The starting design is a 119-residue nanobody modelled against a DUF2262 domain-containing protein from Bacillus.

Target sequence: SLRTANQLMQEQAKWDSSIKSFAANQLIDLAKDRKEQDESAEKQEELTLNQFISRISLESLHVYPQGEFEVYYHDGDLFWGHVIIVTGNINGSFHDAHIAG

Starting design: QVQLVESGGGLVQPGGSLRLSCAASGSIDSFDQMGWYRQAPGEQRESVASMTSKGRINYADSVKGRFTISRDNAKNTVALQMNSLKPEDTAVYYCHAAEFTRSGYVSYWGQGTQVTVSS

Here is the predicted structure of the unmutated complex.
Amino acid sequence: SLRTANQLMQEQAKWDSSIKSFAANQLIDLAKDRKEQDESAEKQEELTLNQFISRISLESLHVYPQGEFEVYYHDGDLFWGHVIIVTGNINGSFHDAHIAG
Amino acid sequence: QVQLVESGGGLVQPGGSLRLSCAASGSIDSFDQMGWYRQAPGEQRESVASMTSKGRINYADSVKGRFTISRDNAKNTVALQMNSLKPEDTAVYYCHAAEFTRSGYVSYWGQGTQVTVSS
């Protein structure tokens, strides 16, 4: 797990885009749905994947045996201040992206 | 209380097919997201396929082209058609539904149905 954390930190530029892209693909439609439910959003432009990715920011990294990790992102107000959690493995397999809080 | 009931699991040979079904108490249109997760022994639960209330679909890379998620509003079910099954697909498969509100992201889980791919 310490080795996993060190590897992710050493390769952060390579994984950052992949992890955020995974989160965006899993959650962007929920973010769009939130805007429609929360307000009359007829005047607002549709949220794009690039906008999703640019709004979220790394909060913390949690590591587990055998290359498993959990990454927490600040949501950039996409989800009312709830945290975004991505789980995966350093081998490039991502398991899930979800919201908590 | 939301209830999700899976069916359709079983034992199948490599290359075979199974169709999982998930029946929900209450309308499936009320959930913001529904989908399928799986968990093999000793591994973490992973997302397999998901569908939003607007019909957008996402698949895990390992199942793309082999699995198809669908909904049947007349039967109030969400299904997972699993083709070209491999031994690595062996897992307990869980139906999942989510409601997204200001107070949080609330998940509901079924009890799981075993899928075993073995000759």

Residues are numbered sequentially along each chain, not by an antibody scheme. Every structure and outcome here comes from prediction rather than measurement.

The binder's CDR2 loop lies along a target helix. Its T52 and R56 rest on target D29, while its K54 lies against target D33 and forms a salt bridge with E36. R56 also pairs with target E46 but sits near the like charge of target K32. In CDR3, F100 nestles among target R34, F79, W80 and I99, R102 reaches target D38, W80 and H82, and Y105 covers target L30 and I99. The binder's framework residues Y37, E46 and S47 meet a target strand at H95 and D96.

## Position 33

Does Q33F help, hurt or make no difference? It is predicted to hurt.

Binder Q33, in CDR1, only grazes target Q26. With phenylalanine there, the binder cannot be placed reliably. A large nonpolar ring may suit this polar edge poorly, though so faint a contact explains little.

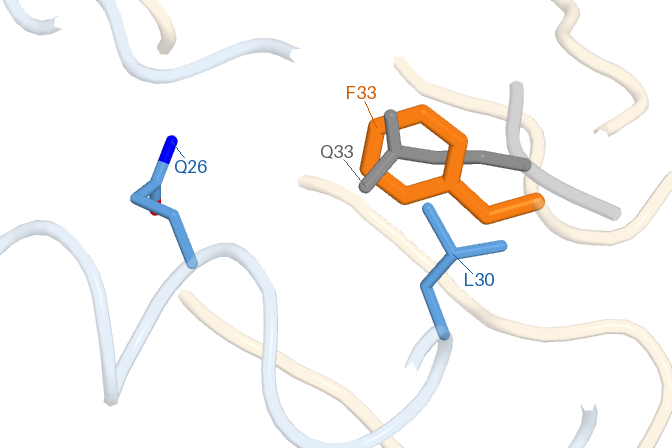
Q33F near target Q26 and L30, with the old side chain in gray, the new one in orange and target residues in blue. In every panel, a dashed line is a polar contact in that particular model; some don't hold up in repeat predictions, and the text doesn't count them.

## Position 102

Is R102I likely to harm the interaction? Yes, it is expected to.

Binder R102 forms a salt bridge with target D38, leans on W80 and makes a backbone hydrogen bond to H82. The variant has no dependable pose. Isoleucine lacks both the charge and the reach of arginine, and either could matter.

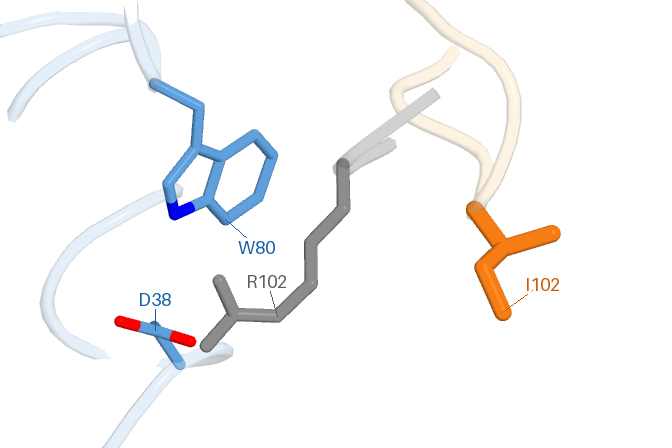
R102I beside target D38 and W80, with the variant overlaid on the earlier design's pose.

## Small side chains

Does D29G+T101S+R102S+G104S improve binding, or is it a liability? It is a predicted liability.

Binder D29 has no stable contact, and T101 and G104 only brush the target around H82. With no trustworthy pose for the variant, losing the well-connected R102 is the likeliest cause, but the edits cannot be separated.

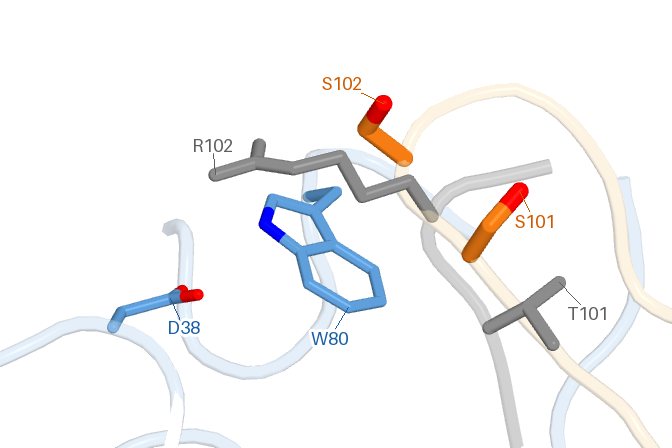
R102S and T101S with target D38 and W80.

## Across the loops

How does binding shift, if at all, with D32E+T52H+S103N+Y105G? The prediction shifts downward.

Binder D32 and S103 hardly reach the target, whereas T52 rests on target D29 and Y105 covers target L30 and I99. Glycine removes that cover and histidine may crowd the helix. Both explanations are tentative, since the variant's placement is uncertain.

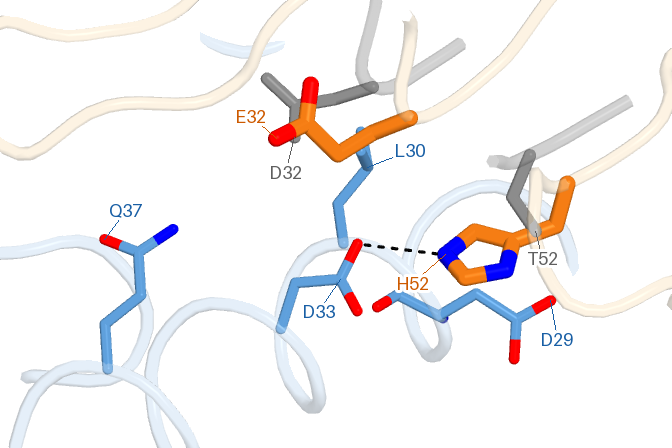
T52H and D32E with target D29, L30, D33 and Q37.

## Positions 30, 58, 101 and 104

Is S30I+N58H+T101L+G104E helpful, harmful or neutral? It is computed to help, and this variant becomes the working design.

Binder N58 only skims target N25 and Q26, but the histidine ring settles against Q26. Binder L101 makes a backbone hydrogen bond to target H82, where threonine has only glancing contact. I30 still has no steady partner, and E104 stays at the fringe. The contacts point to positions 58 and 101, without isolating either.

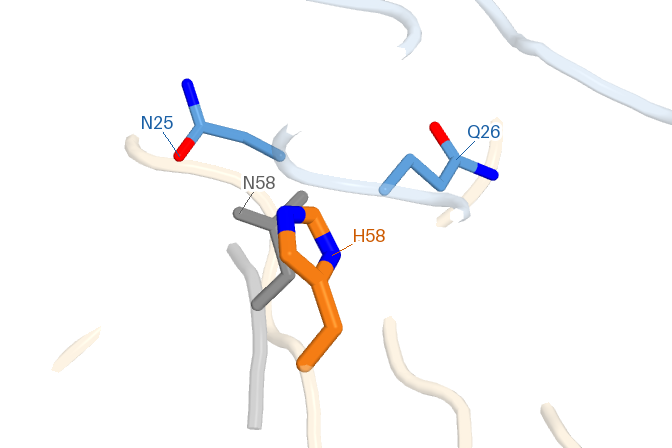
N58H beside target N25 and Q26.

## Position 58

Should we expect H58N to hurt the interaction? Yes, predicted binding weakens.

Restoring asparagine removes the ring that lies on target Q26, and the pose becomes uncertain. This lone reversal shows that H58 contributes to the working design, probably through its broader packing surface.

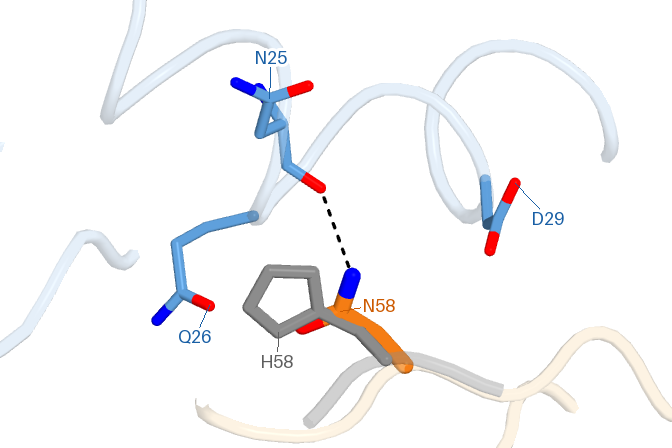
H58N with target N25, Q26 and D29.

## CDR2 and CDR3 together

Is K54N+H58L+L101F+R102M an improvement or a liability? It is modelled as a severe liability.

The edits remove the charges that pair binder K54 with target E36 and binder R102 with target D38. They also replace the ring on target Q26 and the leucine bonded to target H82. No reliable pose emerges. Losing positive charge against an acidic surface is a plausible part of the cost.

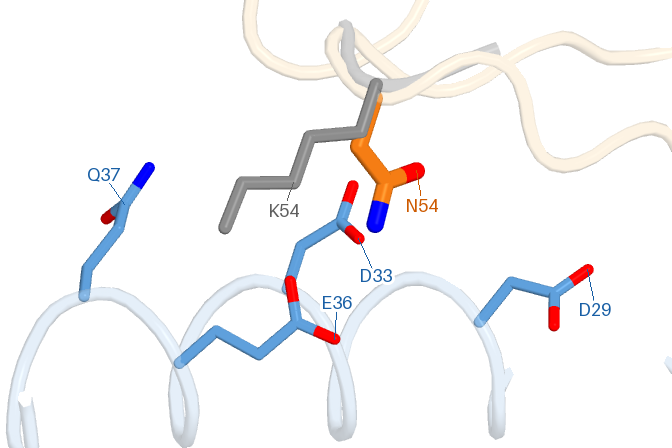
K54N near target D29, D33, E36 and Q37, with the variant overlaid on the earlier design's pose.

## Position 56

Which way, if any, does R56Q move binding? It moves predicted binding downward.

In the working design, R56 lies against target D29 and K32 and forms salt bridges with target D33, E36 and E46. Glutamine keeps only the D29 contact, and binder S47 also loses a hydrogen bond to target Q26. This acidic cluster appears to favor a long, positive side chain.

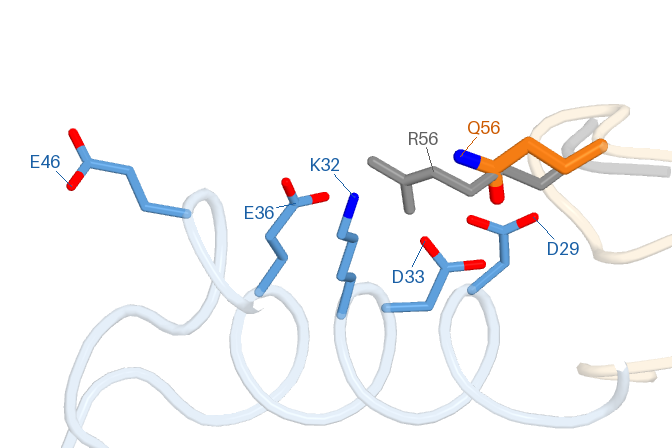
R56Q among target D29, K32, D33, E36 and E46.

## Another ring at 58

How does H58Y rate: helpful, harmful or neutral? It is predicted to be about neutral, so H58 stays.

Tyrosine keeps histidine's contact with target Q26 and extends to N25. Either ring seems to serve here, and the added contact brings no clear benefit.

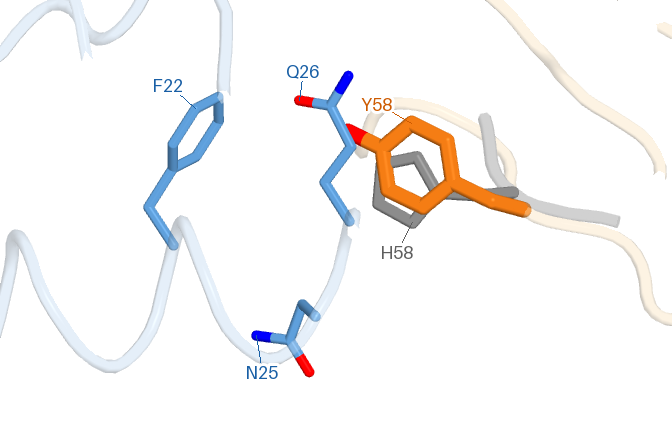
H58Y with target F22, N25 and Q26.

## Positions 54, 58, 100 and 103

Is K54R+H58N+F100L+S103H likely to hurt the interaction? No, it is expected to stay about the same, and none of these edits is kept.

Binder R54 retains the salt bridge with target E36 and adds a backbone hydrogen bond to D33. N58 loosens the contact with target Q26, L100 trades target I99 for L30, and H103 remains peripheral. Since H58N alone is unfavorable, something among the other edits may offset it.

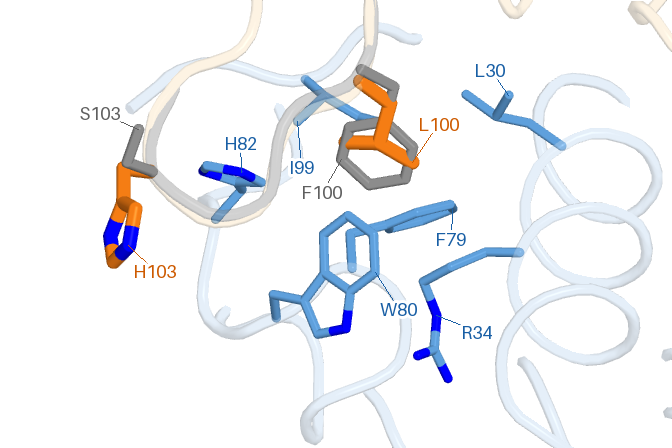
F100L and S103H with target L30, R34, F79, W80, H82 and I99.

## Position 32

Does D32W improve binding, or work against it? It is predicted to work strongly against it.

Binder D32 makes only light contact with target L30 and Q37, yet tryptophan leaves no convincing pose. There may be too little room for it, or the negative charge may matter. A lightly touching position is not necessarily free to change.

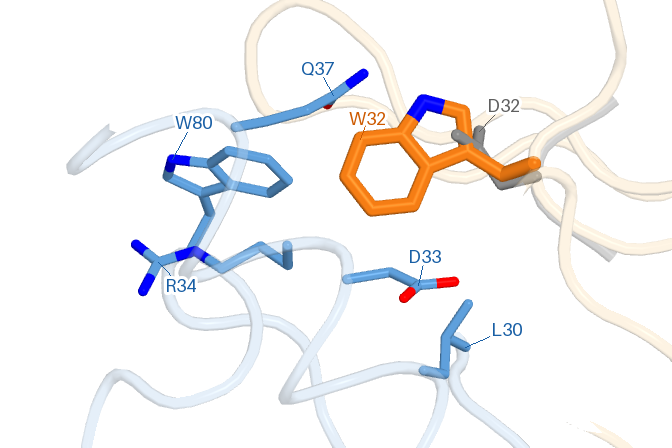
D32W near target L30, D33, R34, Q37 and W80.

## Position 100

How does binding shift, if at all, with F100L alone? The prediction shifts upward, and L100 joins the working design.

Phenylalanine contacts target R34, F79, W80, H82 and I99. Leucine keeps R34, F79 and W80, gives up the others and picks up L30. Binder Y105 also gains a hydrogen bond with target G101, backbone to backbone. The smaller hydrophobic side chain may fit this patch better and let CDR3 settle.

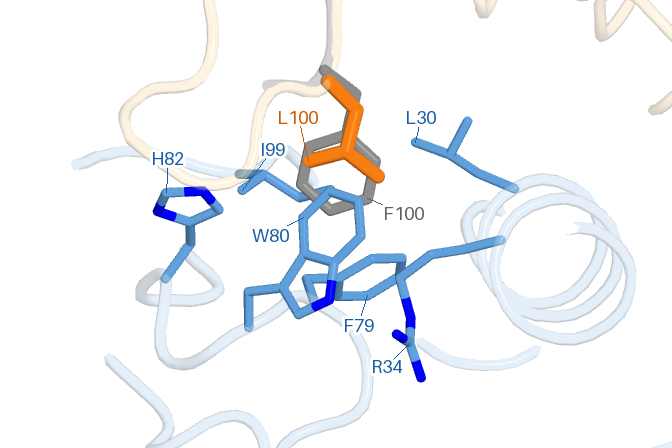
F100L among target L30, R34, F79, W80, H82 and I99.

## Position 57

Does I57T help, hurt or change nothing? It is computed to help, and T57 is carried forward.

Both side chains just graze target D29, so direct contact does not explain the gain. Next door, binder R56 loses its close like-charge approach to target K32, along with its salt bridge to target E46. Relief of that repulsion may outweigh the lost pairing.

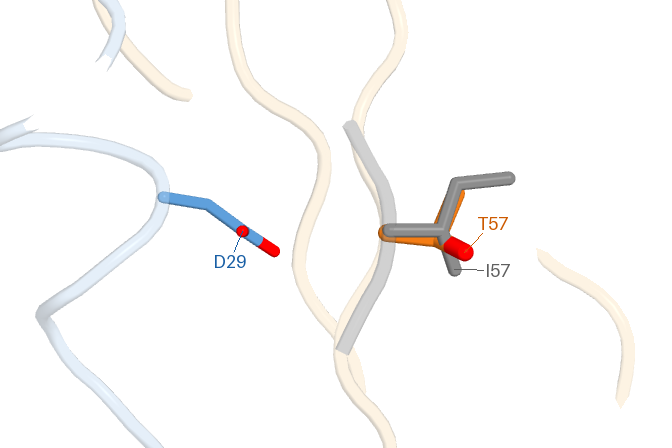
I57T beside target D29.

## Positions 32, 56, 100 and 102

Would D32T+R56Y+L100F+R102M be likely to harm the interaction? Yes, the predicted harm is large.

Tyrosine cannot reproduce binder R56's salt bridges with target D33 and E36, and L100F undoes a favorable edit. The variant also replaces R102 on target W80 and the lightly engaged binder D32. It cannot be positioned with confidence, and no single edit can be blamed.

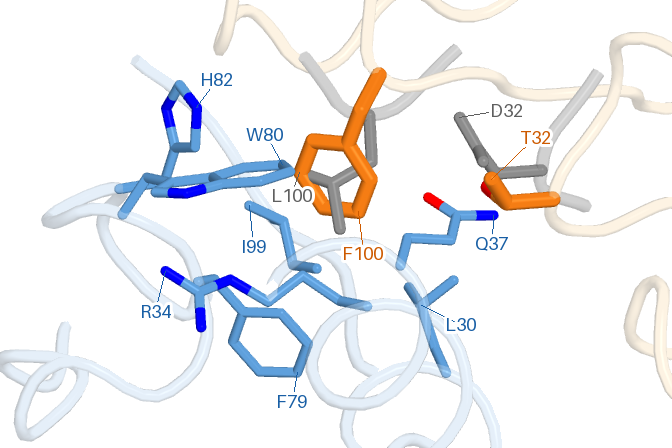
L100F and D32T with target L30, R34, Q37, F79, W80, H82 and I99.

## CDR1 and CDR3 together

Is Q33R+L100R+L101T+R102I a gain or a liability? It is a major liability in the prediction.

Binder L100 sits among target L30, F79, W80 and R34, so arginine would bring a charge into a largely hydrophobic patch beside another positive residue. That is a plausible cause, but there is no dependable pose, and the other edits alter residues touching target L30, H82 and W80.

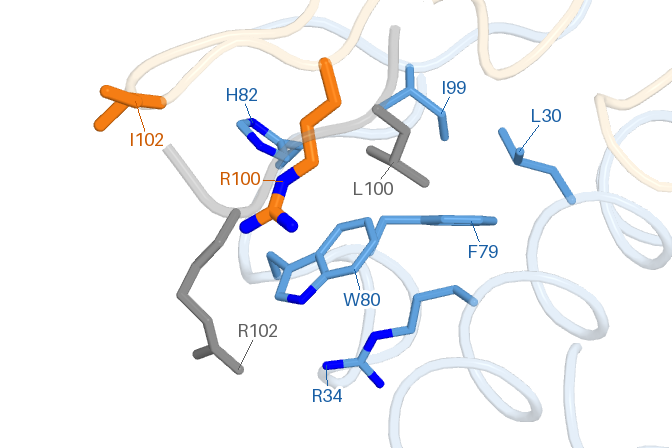
L100R and R102I with target L30, R34, F79, W80, H82 and I99.

## Positions 52, 56, 101 and 102

Where does binding go, if anywhere, with T52H+R56H+L101S+R102K? Modelled binding falls sharply.

Both histidines still touch target D29, but binder T52's hydrogen bond to target D33 disappears, as do R56's salt bridges with D33 and E36. Binder S101 and K102 preserve the contacts with target H82 and W80, and S47 gains contact with target D96. The losses suggest that the damage lies in CDR2.

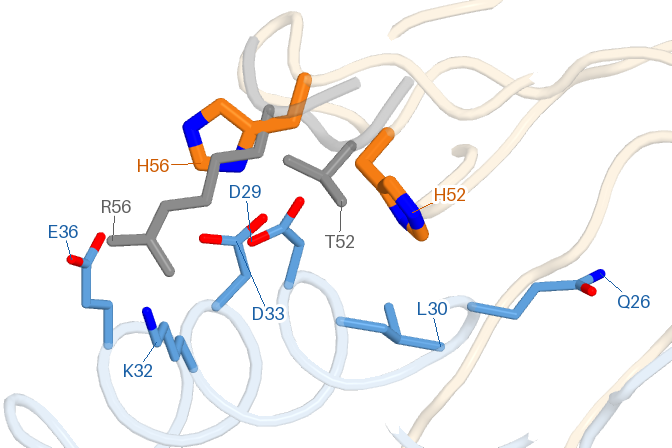
T52H and R56H with target Q26, D29, L30, K32, D33 and E36.

## Leucine at 102

Is R102L helpful, harmful or neutral? It is predicted to be harmful, so R102 stays.

In the working design, R102 rests on target W80 and no longer shows its salt bridge with D38. Leucine rests on W80 too, so the contacts leave the drop unexplained. Arginine's length or its longer-range attraction to the acidic target may still count.

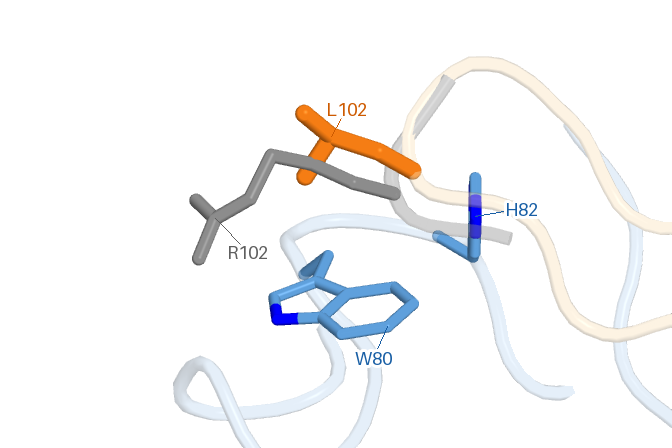
R102L beside target W80 and H82.

## What this target wants

The best design overall carries S30I+I57T+N58H+F100L+T101L+G104E. It is predicted to be far better than the start, with moderate confidence in its modelled interface.

Final design: QVQLVESGGGLVQPGGSLRLSCAASGSIDIFDQMGWYRQAPGEQRESVASMTSKGRTHYADSVKGRFTISRDNAKNTVALQMNSLKPEDTAVYYCHAAELLRSEYVSYWGQGTQVTVSS

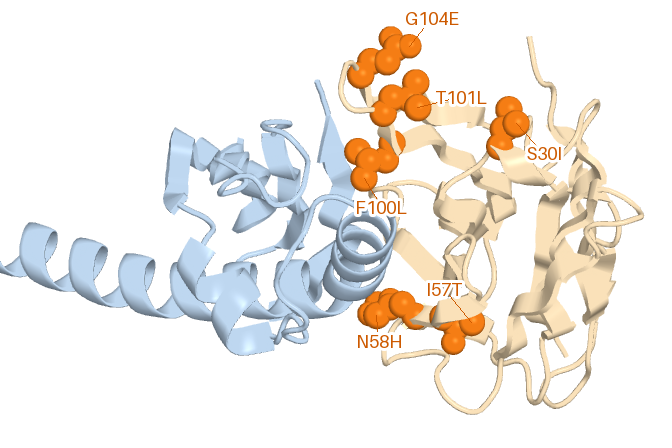
The whole final complex, with the target in pale blue, the binder in pale orange and side chains that differ from the start as orange spheres.

Along the target's acidic helix, the predictions favor a polar, positively charged CDR2. That means a small hydrogen-bonding residue like T52 and long basic side chains at 54 and 56, facing target D33 and E36. They also favor threonine over isoleucine at binder 57, and a histidine or tyrosine ring at 58 against target Q26.

In CDR3, they favor leucine at 100 for the patch formed by target L30, R34, F79 and W80, and arginine at 102 over W80. The backbone of binder 101 holds target H82, Y105 covers target I99, and framework Y37, Q44, E46 and S47 support the interface at target H95 and D96.

The predictions argue against neutral replacements for binder R56 or R102, and against bulky aromatics at binder 32 or 33. A charge at 100, histidine at 52 and glycine at 105 also look risky, although those warnings rest only on variants with several edits.